Side-chain replacements in a minibinder against universal stress protein MT1672

The target is universal stress protein/MT1672 from Jeotgalicoccus.

Target sequence: MYKSIFIATDASKNALRAVKEVIHLNCTDIHVTLVYVKDARATRDSILHDEESISHKEKVLNALQESIDFLEDNDIRYEVKLLHGEVHEVLIEKMNNGNYDVAIIGRTGKSILKDLMIGSVSKKMIKAANIPVLVVN

Starting minibinder sequence: SEELKREYKKVLEEGEEKLEEAEKNGKKGREFNLYVGDRNLIAVGNAEIMYEFFKFLYERLKREYEEL

The predicted pose of the binder on its target:
Amino acid sequence: MYKSIFIATDASKNALRAVKEVIHLNCTDIHVTLVYVKDARATRDSILHDEESISHKEKVLNALQESIDFLEDNDIRYEVKLLHGEVHEVLIEKMNNGNYDVAIIGRTGKSILKDLMIGSVSKKMIKAANIPVLVVN
Amino acid sequence: SEELKREYKKVLEEGEEKLEEAEKNGKKGREFNLYVGDRNLIAVGNAEIMYEFFKFLYERLKREYEEL
Repeated sequence: MYKSIFIATDASKNALRAVKEVIHLNCTDIHVTLVYVKDARATRDSILHDEESISHKEKVLNALQESIDFLEDNDIRYEVKLLHGEVHEVLIEKMNNGNYDVAIIGRTGKSILKDLMIGSVSKKMIKAANIPVLVVN
Repeated sequence: SEELKREYKKVLEEGEEKLEEAEKNGKKGREFNLYVGDRNLIAVGNAEIMYEFFKFLYERLKREYEEL
């Protein structure tokens, strides 16, 4: 029933927790789409040692490796989408237009996104969702 | 572990009550909370989507408990 899974990630430990919840759905033929959105304003900040912007993408991919390994170890098909833009707008658009069955968002002490917290911004995503949203704290 | 089994049983009892209440009230629920072990889950959606998803999650949690 719930086979196409949208997971919004900030490439933190919360991303792995969200991915781990996928096995509890216990459905066959699950496909996971991991989505990371780079804030469009990240490159407009003052560039102090900004050599890390490329390293940041590599750090994101490395942080996602644990999630990818988990999915592969459990024979779960997946794809990774690295997107760019206004974070909550991109996430909402992708979530609602991708024919996903459920969205999973991870959080621990910080929002899944730097400016998002359970309550204010996450409520905006949840209210706009046309599918169930599972928040992993 | 025995502590984990007690936590599952408590959550399952609460989940069963919520399902029965939702069925009596025309499936009008918008939020379901699952707190067991280090799994703190909040499921959110509109009323009809939430009942179907909540029932689905309850059945999965029940199977997890039976495998403990």

All structures and binding outcomes here are computed predictions, not measurements.

In round 1, the L41->V form of the binder is predicted to grip the target less tightly than the starting design, which remains the incumbent. L41, on the binder's second strand, packs against target E21, L134 and V136. Valine is also hydrophobic but is shorter and branches nearer the backbone. The variant has no reliable placement on the target, so its contacts cannot explain the loss.

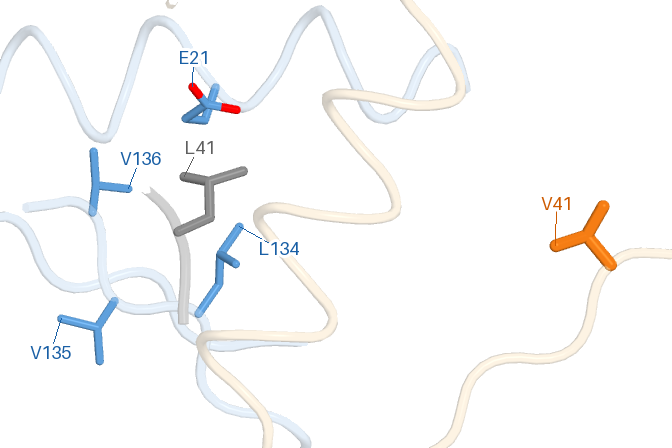
L41->V overlaid on the earlier pose near target E21, L134 and V136, with the old side chain gray, the new one orange and target residues blue. These views use one predicted model apiece and draw its polar contacts as dashes; the discussion ignores those that don't recur across predictions.

Round 2 combines L41->M, I42->M and E64->R. Computationally, this binder compares unfavorably with the incumbent. Binder I42 makes a backbone hydrogen bond with target V135, and E64, on the second helix, hydrogen-bonds to target H24. Flexible methionines may support the strand less well, and arginine reverses the charge facing the histidine, but neither effect is isolated.

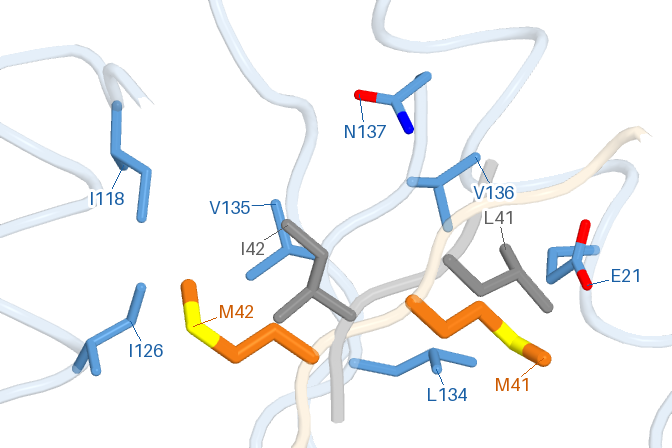
I42->M and L41->M near target E21, L134, V135 and V136.

Round 3 tries A43->L, I49->V and L57->E, and the prediction places it below the incumbent. Binder I49 packs on target P132, while A43 grazes target V133 and L134, and L57 grazes target L25 and L134. Added bulk, a trimmed contact or a charge beside these leucines could each explain why no clear complex emerges.

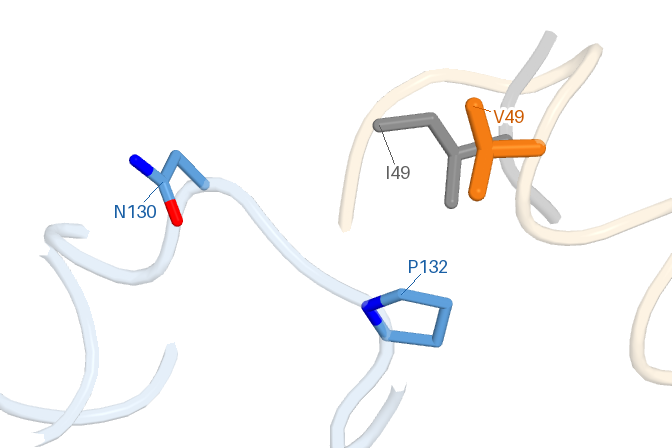
I49->V overlaid on the earlier pose near target N130 and P132.

In round 4, the F56->R variant is predicted to engage the target less strongly than the incumbent. F56, on the binder's second helix, lies against target Y2, L25 and C27. Arginine puts a flexible, charged chain where a flat hydrophobic ring was, and the binding position becomes uncertain. This largely nonpolar patch probably prefers the ring.

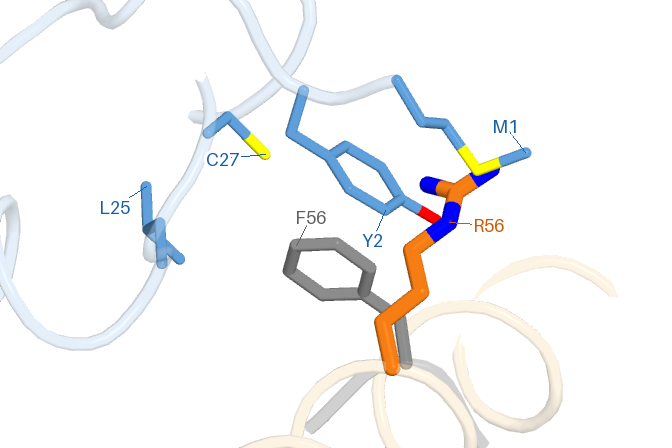
F56->R overlaid on the earlier pose near target Y2, L25 and C27.

With N40->S, I49->V and R60->I in round 5, predicted binding goes down. Binder N40 packs on target N137 and pairs with its backbone, and R60 hydrogen-bonds to the backbone of target L25. Serine offers less packing surface, and isoleucine has no side-chain donor, though the loss cannot be assigned to any one replacement.

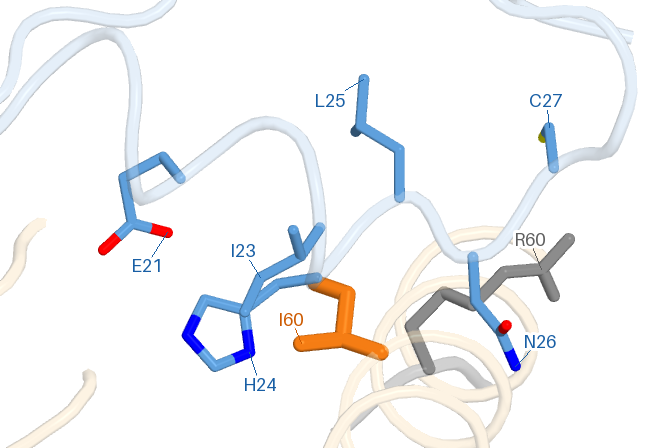
R60->I overlaid on the earlier pose near target H24, L25 and N26.

In round 6, V44->F, F56->I and R60->I together likely disfavor complex formation. Binder V44 packs on target I126 and makes a backbone hydrogen bond with target V133. A phenyl ring could crowd that strand pairing, while the isoleucines remove the helix's ring at 56 and its donor at 60. The variant finds no dependable fit.

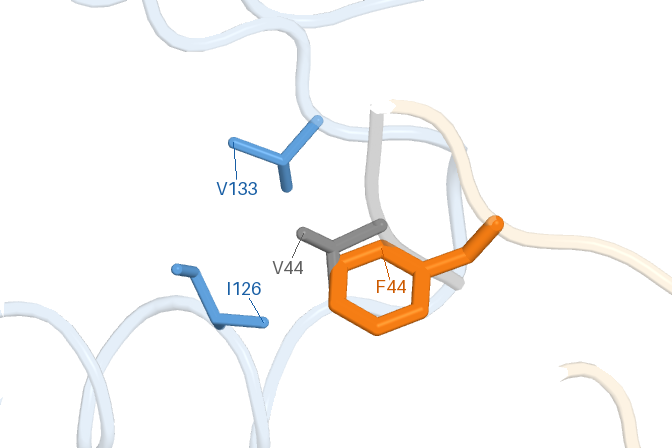
V44->F overlaid on the earlier pose near target I126 and V133.

In round 7, the A43->S, I49->V and F53->Y form is expected to grip the target less tightly, so the starting design stays. Binder F53 nestles among target Y2, V102 and P132. Tyrosine keeps the ring but adds a hydroxyl that may be costly to bury there. The polar serine and shorter valine may contribute too.

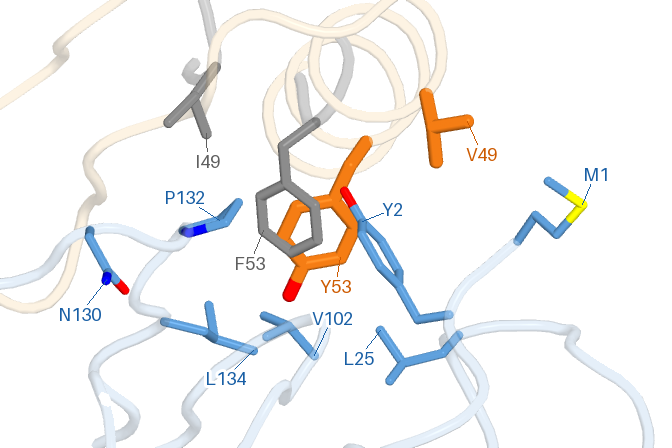
F53->Y and I49->V near target Y2, V102, P132 and L134.

Round 8 brings together L41->V, I42->L and R60->Q. Computationally, this binder compares very favorably with the incumbent and succeeds it, carrying all three replacements forward. Binder V41 still packs on target E21, L134 and V136, and L42 retains the backbone bond to target V135. Q60 gives up arginine's bond to target L25 and only skims target H24, L25 and N26. These contacts do not explain so large a gain. Since L41->V alone was unfavorable, its effect appears to depend on the accompanying replacements.

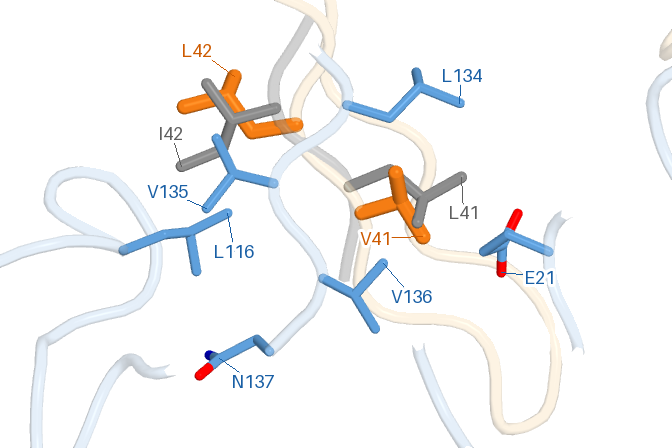
L41->V and I42->L near target E21, L134, V135 and V136.

Round 9 tests R39->T, F53->L and Q60->Y, which the prediction puts far below the new incumbent. Binder R39 forms a salt bridge with target E21 and both packs on and hydrogen-bonds to target H24. Threonine has neither its charge nor its reach. The variant also loses the ring at 53, which now reaches target L134 as well, and gains bulk at 60, so several causes are plausible.

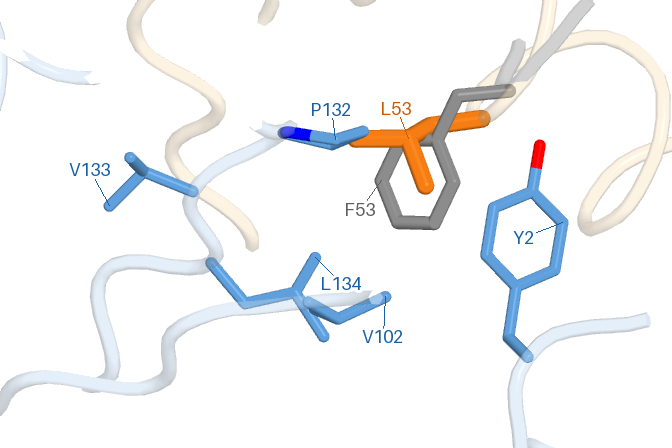
F53->L overlaid on the earlier pose near target Y2, V102, P132 and L134.

In round 10, the Q60->H variant is predicted to engage the target far less strongly than the incumbent, with no well-defined complex. Binder Q60 touches target H24, L25 and N26 only lightly, so lost contacts hardly account for this. A rigid ring may fit beside this helix end and loop less readily than a flexible amide.

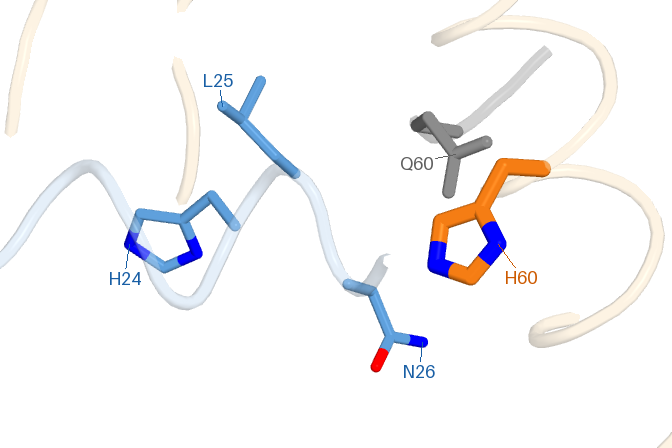
Q60->H near target H24, L25 and N26.

With N46->K in round 11, predicted binding goes up, and the lysine joins the incumbent. N46 sits in the loop between the binder's second strand and second helix and has no lasting contact with the target. The longer K46 just reaches target A129. Its reach or positive charge may help, although such a faint contact is an incomplete explanation.

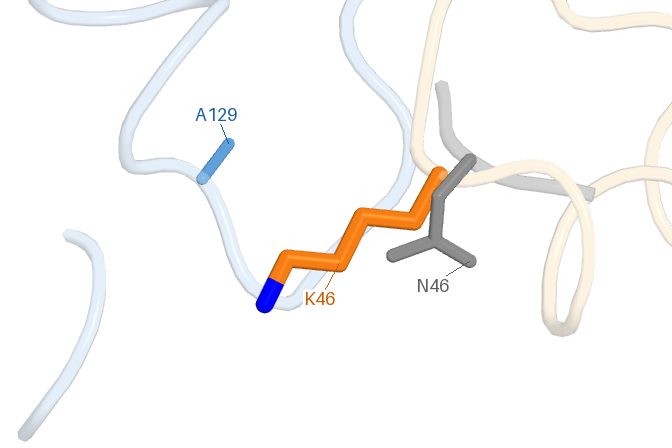
N46->K near target A129.

In round 12, F53->D, F56->M and R63->K likely disfavor complex formation to a large degree. Both binder phenylalanines disappear, and aspartate brings a charge to the hydrophobic site around target V102, P132 and L134. That seems more disruptive than the conservative change to binder R63, which merely brushes target N26, but the round does not separate them.

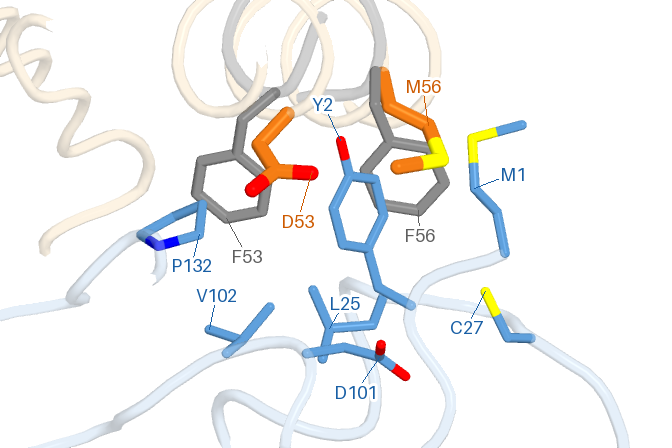
F53->D and F56->M overlaid on the earlier pose near target Y2, L25, V102 and P132.

In round 13, the I49->V, E52->K and F53->L form is predicted to grip the target far less tightly. Binder I49 packs on target I131 and P132, and F53 shares that proline. Shrinking both may leave the patch poorly covered, even though the new residues are hydrophobic. Lysine also reverses the charge of binder E52, at the fringe of target Y2.

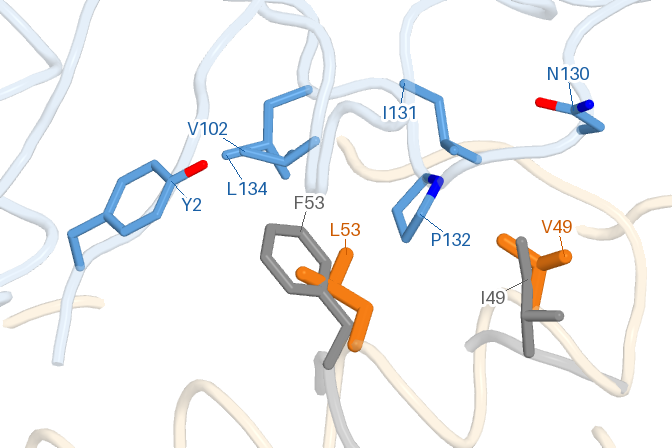
F53->L and I49->V near target Y2, V102, I131 and P132.

Round 14 introduces R39->K, N40->D and A43->P. Computationally, this binder compares very unfavorably with the incumbent. All three lie on the strand that pairs with the target. Lysine keeps the charge used against target E21 but has fewer hydrogen-bond donors, and aspartate adds a charge beside target N137. Proline lacks a backbone NH and may distort the strand itself.

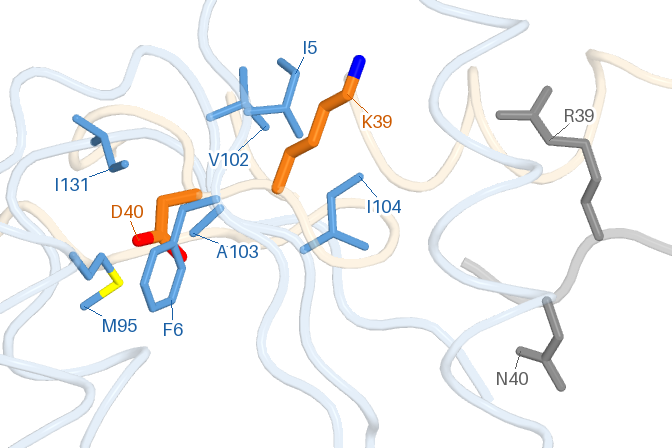
N40->D and R39->K overlaid on the earlier pose, with target I5, F6, V102 and I104 among the residues drawn.

Round 15 combines N40->S, F53->P and F56->D, and the prediction ranks it far below the incumbent. Proline tends to break a helix, aspartate is ill suited to covering target Y2 and L25, and serine offers target N137 less surface. The lack of a settled complex is consistent with damage to both the binder's helix and its hydrophobic face.

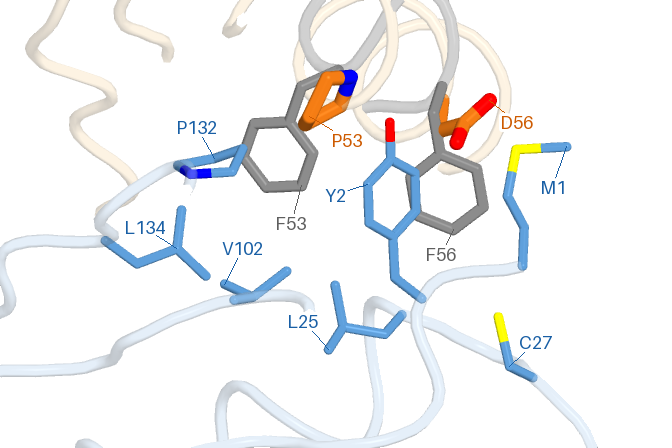
F53->P and F56->D overlaid on the earlier pose near target Y2, L25, V102 and P132.

In round 16, the G29->R, E31->S and V44->A variant is predicted to engage the target more strongly, and all three replacements enter the incumbent. Binder positions 29, in a loop, and 31, on the first strand, make no sustained target contact before or after. A44 loses valine's packing on target V133 but keeps the backbone bond to it and the packing on target I126. Meanwhile, binder K46 gains a hydrogen bond to target N130. The smaller residue may let the adjacent loop settle closer, but the distant replacements could also be responsible.

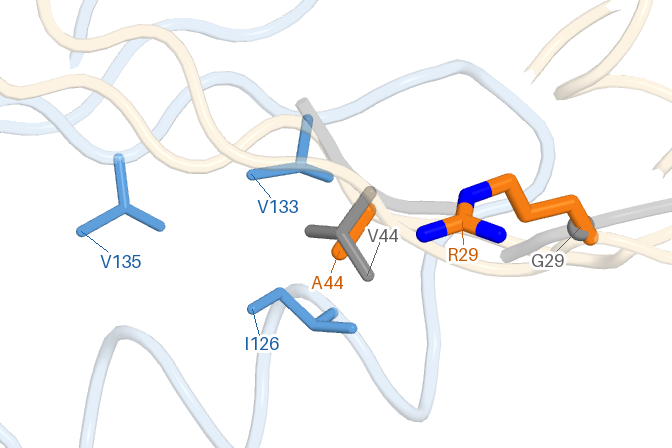
V44->A and G29->R, with target I126, V133 and V135 drawn.

With V41->H, A43->M and E52->M in round 17, predicted binding falls sharply. Histidine puts a polar ring where binder V41 meets target E21, L134 and V136. Methionine adds bulk at 43, beside target V133 and L134, and removes a charge at 52, near target Y2. Crowding along the paired strands is one possible cause.

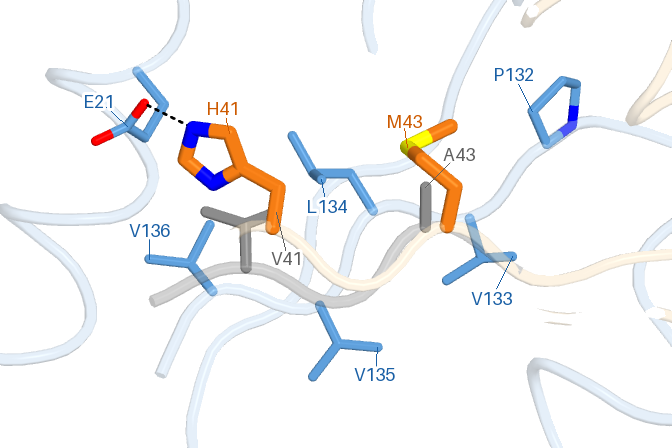
V41->H and A43->M near target E21, V133, L134 and V136.

In round 18, E13->K likely leaves complex formation about the same, and the incumbent keeps its glutamate. Position 13 lies on the binder's first helix, where neither side chain has a regular target contact. That presumably explains why even a charge reversal is tolerated.

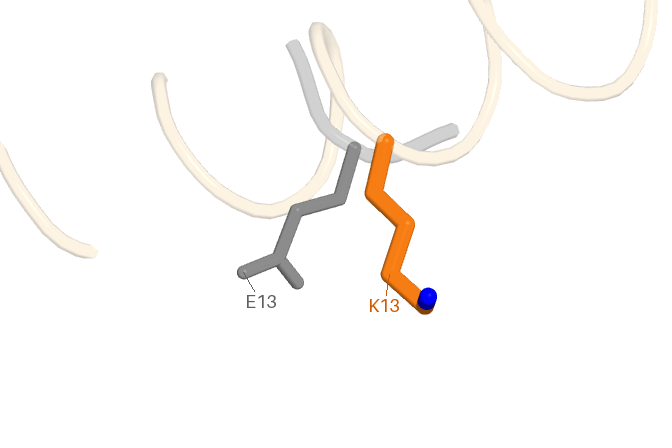
E13->K, with no target residue close enough to be drawn.

In round 19, the L42->G, E52->D and F56->V form is predicted to grip the target far less tightly than the incumbent. Glycine could loosen the strand where binder L42 pairs with target V135. Valine is a poor helix former and offers target Y2 and L25 less surface than F56, while aspartate shortens a peripheral side chain. No convincing bound arrangement remains to tell these effects apart.

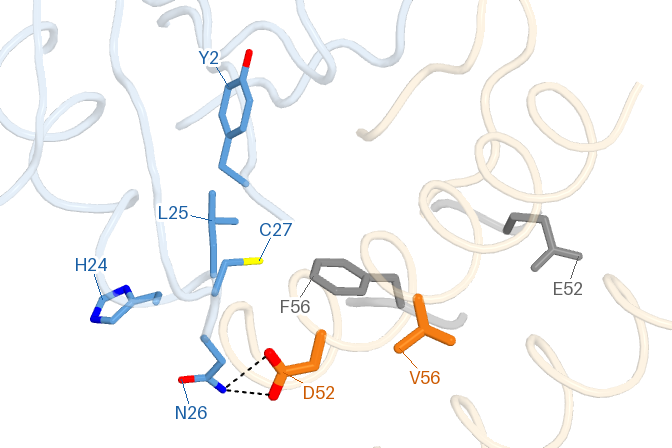
F56->V and E52->D near target Y2, L25 and C27.

The best design is the incumbent from round 16, which carries G29->R, E31->S, L41->V, I42->L, V44->A, N46->K and R60->Q. Its interface is modelled with confidence, and it is predicted to bind far better than the starting design.

Final sequence: SEELKREYKKVLEEGEEKLEEAEKNGKKRRSFNLYVGDRNVLAAGKAEIMYEFFKFLYEQLKREYEEL

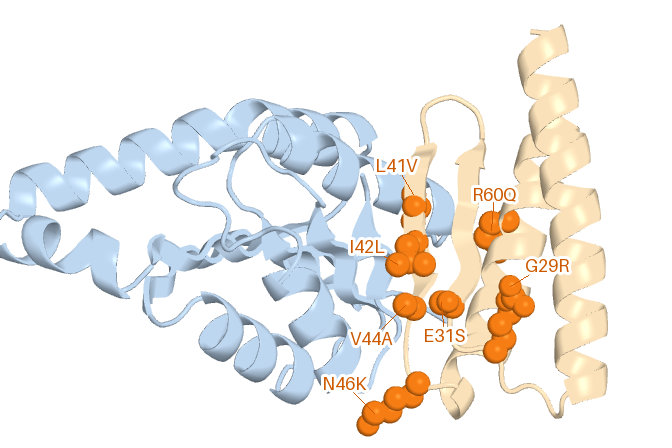
The whole final complex, with the target pale blue, the binder pale orange and the side chains that differ from the start as orange spheres.

For this target, the predictions favor a binder strand whose positions 40, 42 and 44 pair through the backbone with target N137, V135 and V133. Compact hydrophobic side chains serve well in the final combination, with binder V41 against target L134 and V136 and binder A44 against target I126. Beside the strand, the predictions favor a hydrophobic helix face: binder I49 and M50 on target P132, F53 among target Y2, V102, P132 and L134, and F56 on target Y2 and L25.

Polar side chains suit the rim. Binder R39 meets target E21 and H24, K46 hydrogen-bonds to target N130, Q60 now hydrogen-bonds to target N26, and E64 to target H24. Single replacements support lysine over asparagine at 46, phenylalanine over arginine at 56 and glutamine over histidine at 60. More tentatively, because the evidence comes from combined replacements, the predictions argue against proline or glycine in the pairing strand, bulk at 43 or 44, a shorter residue at 49, and giving up R39 or F53.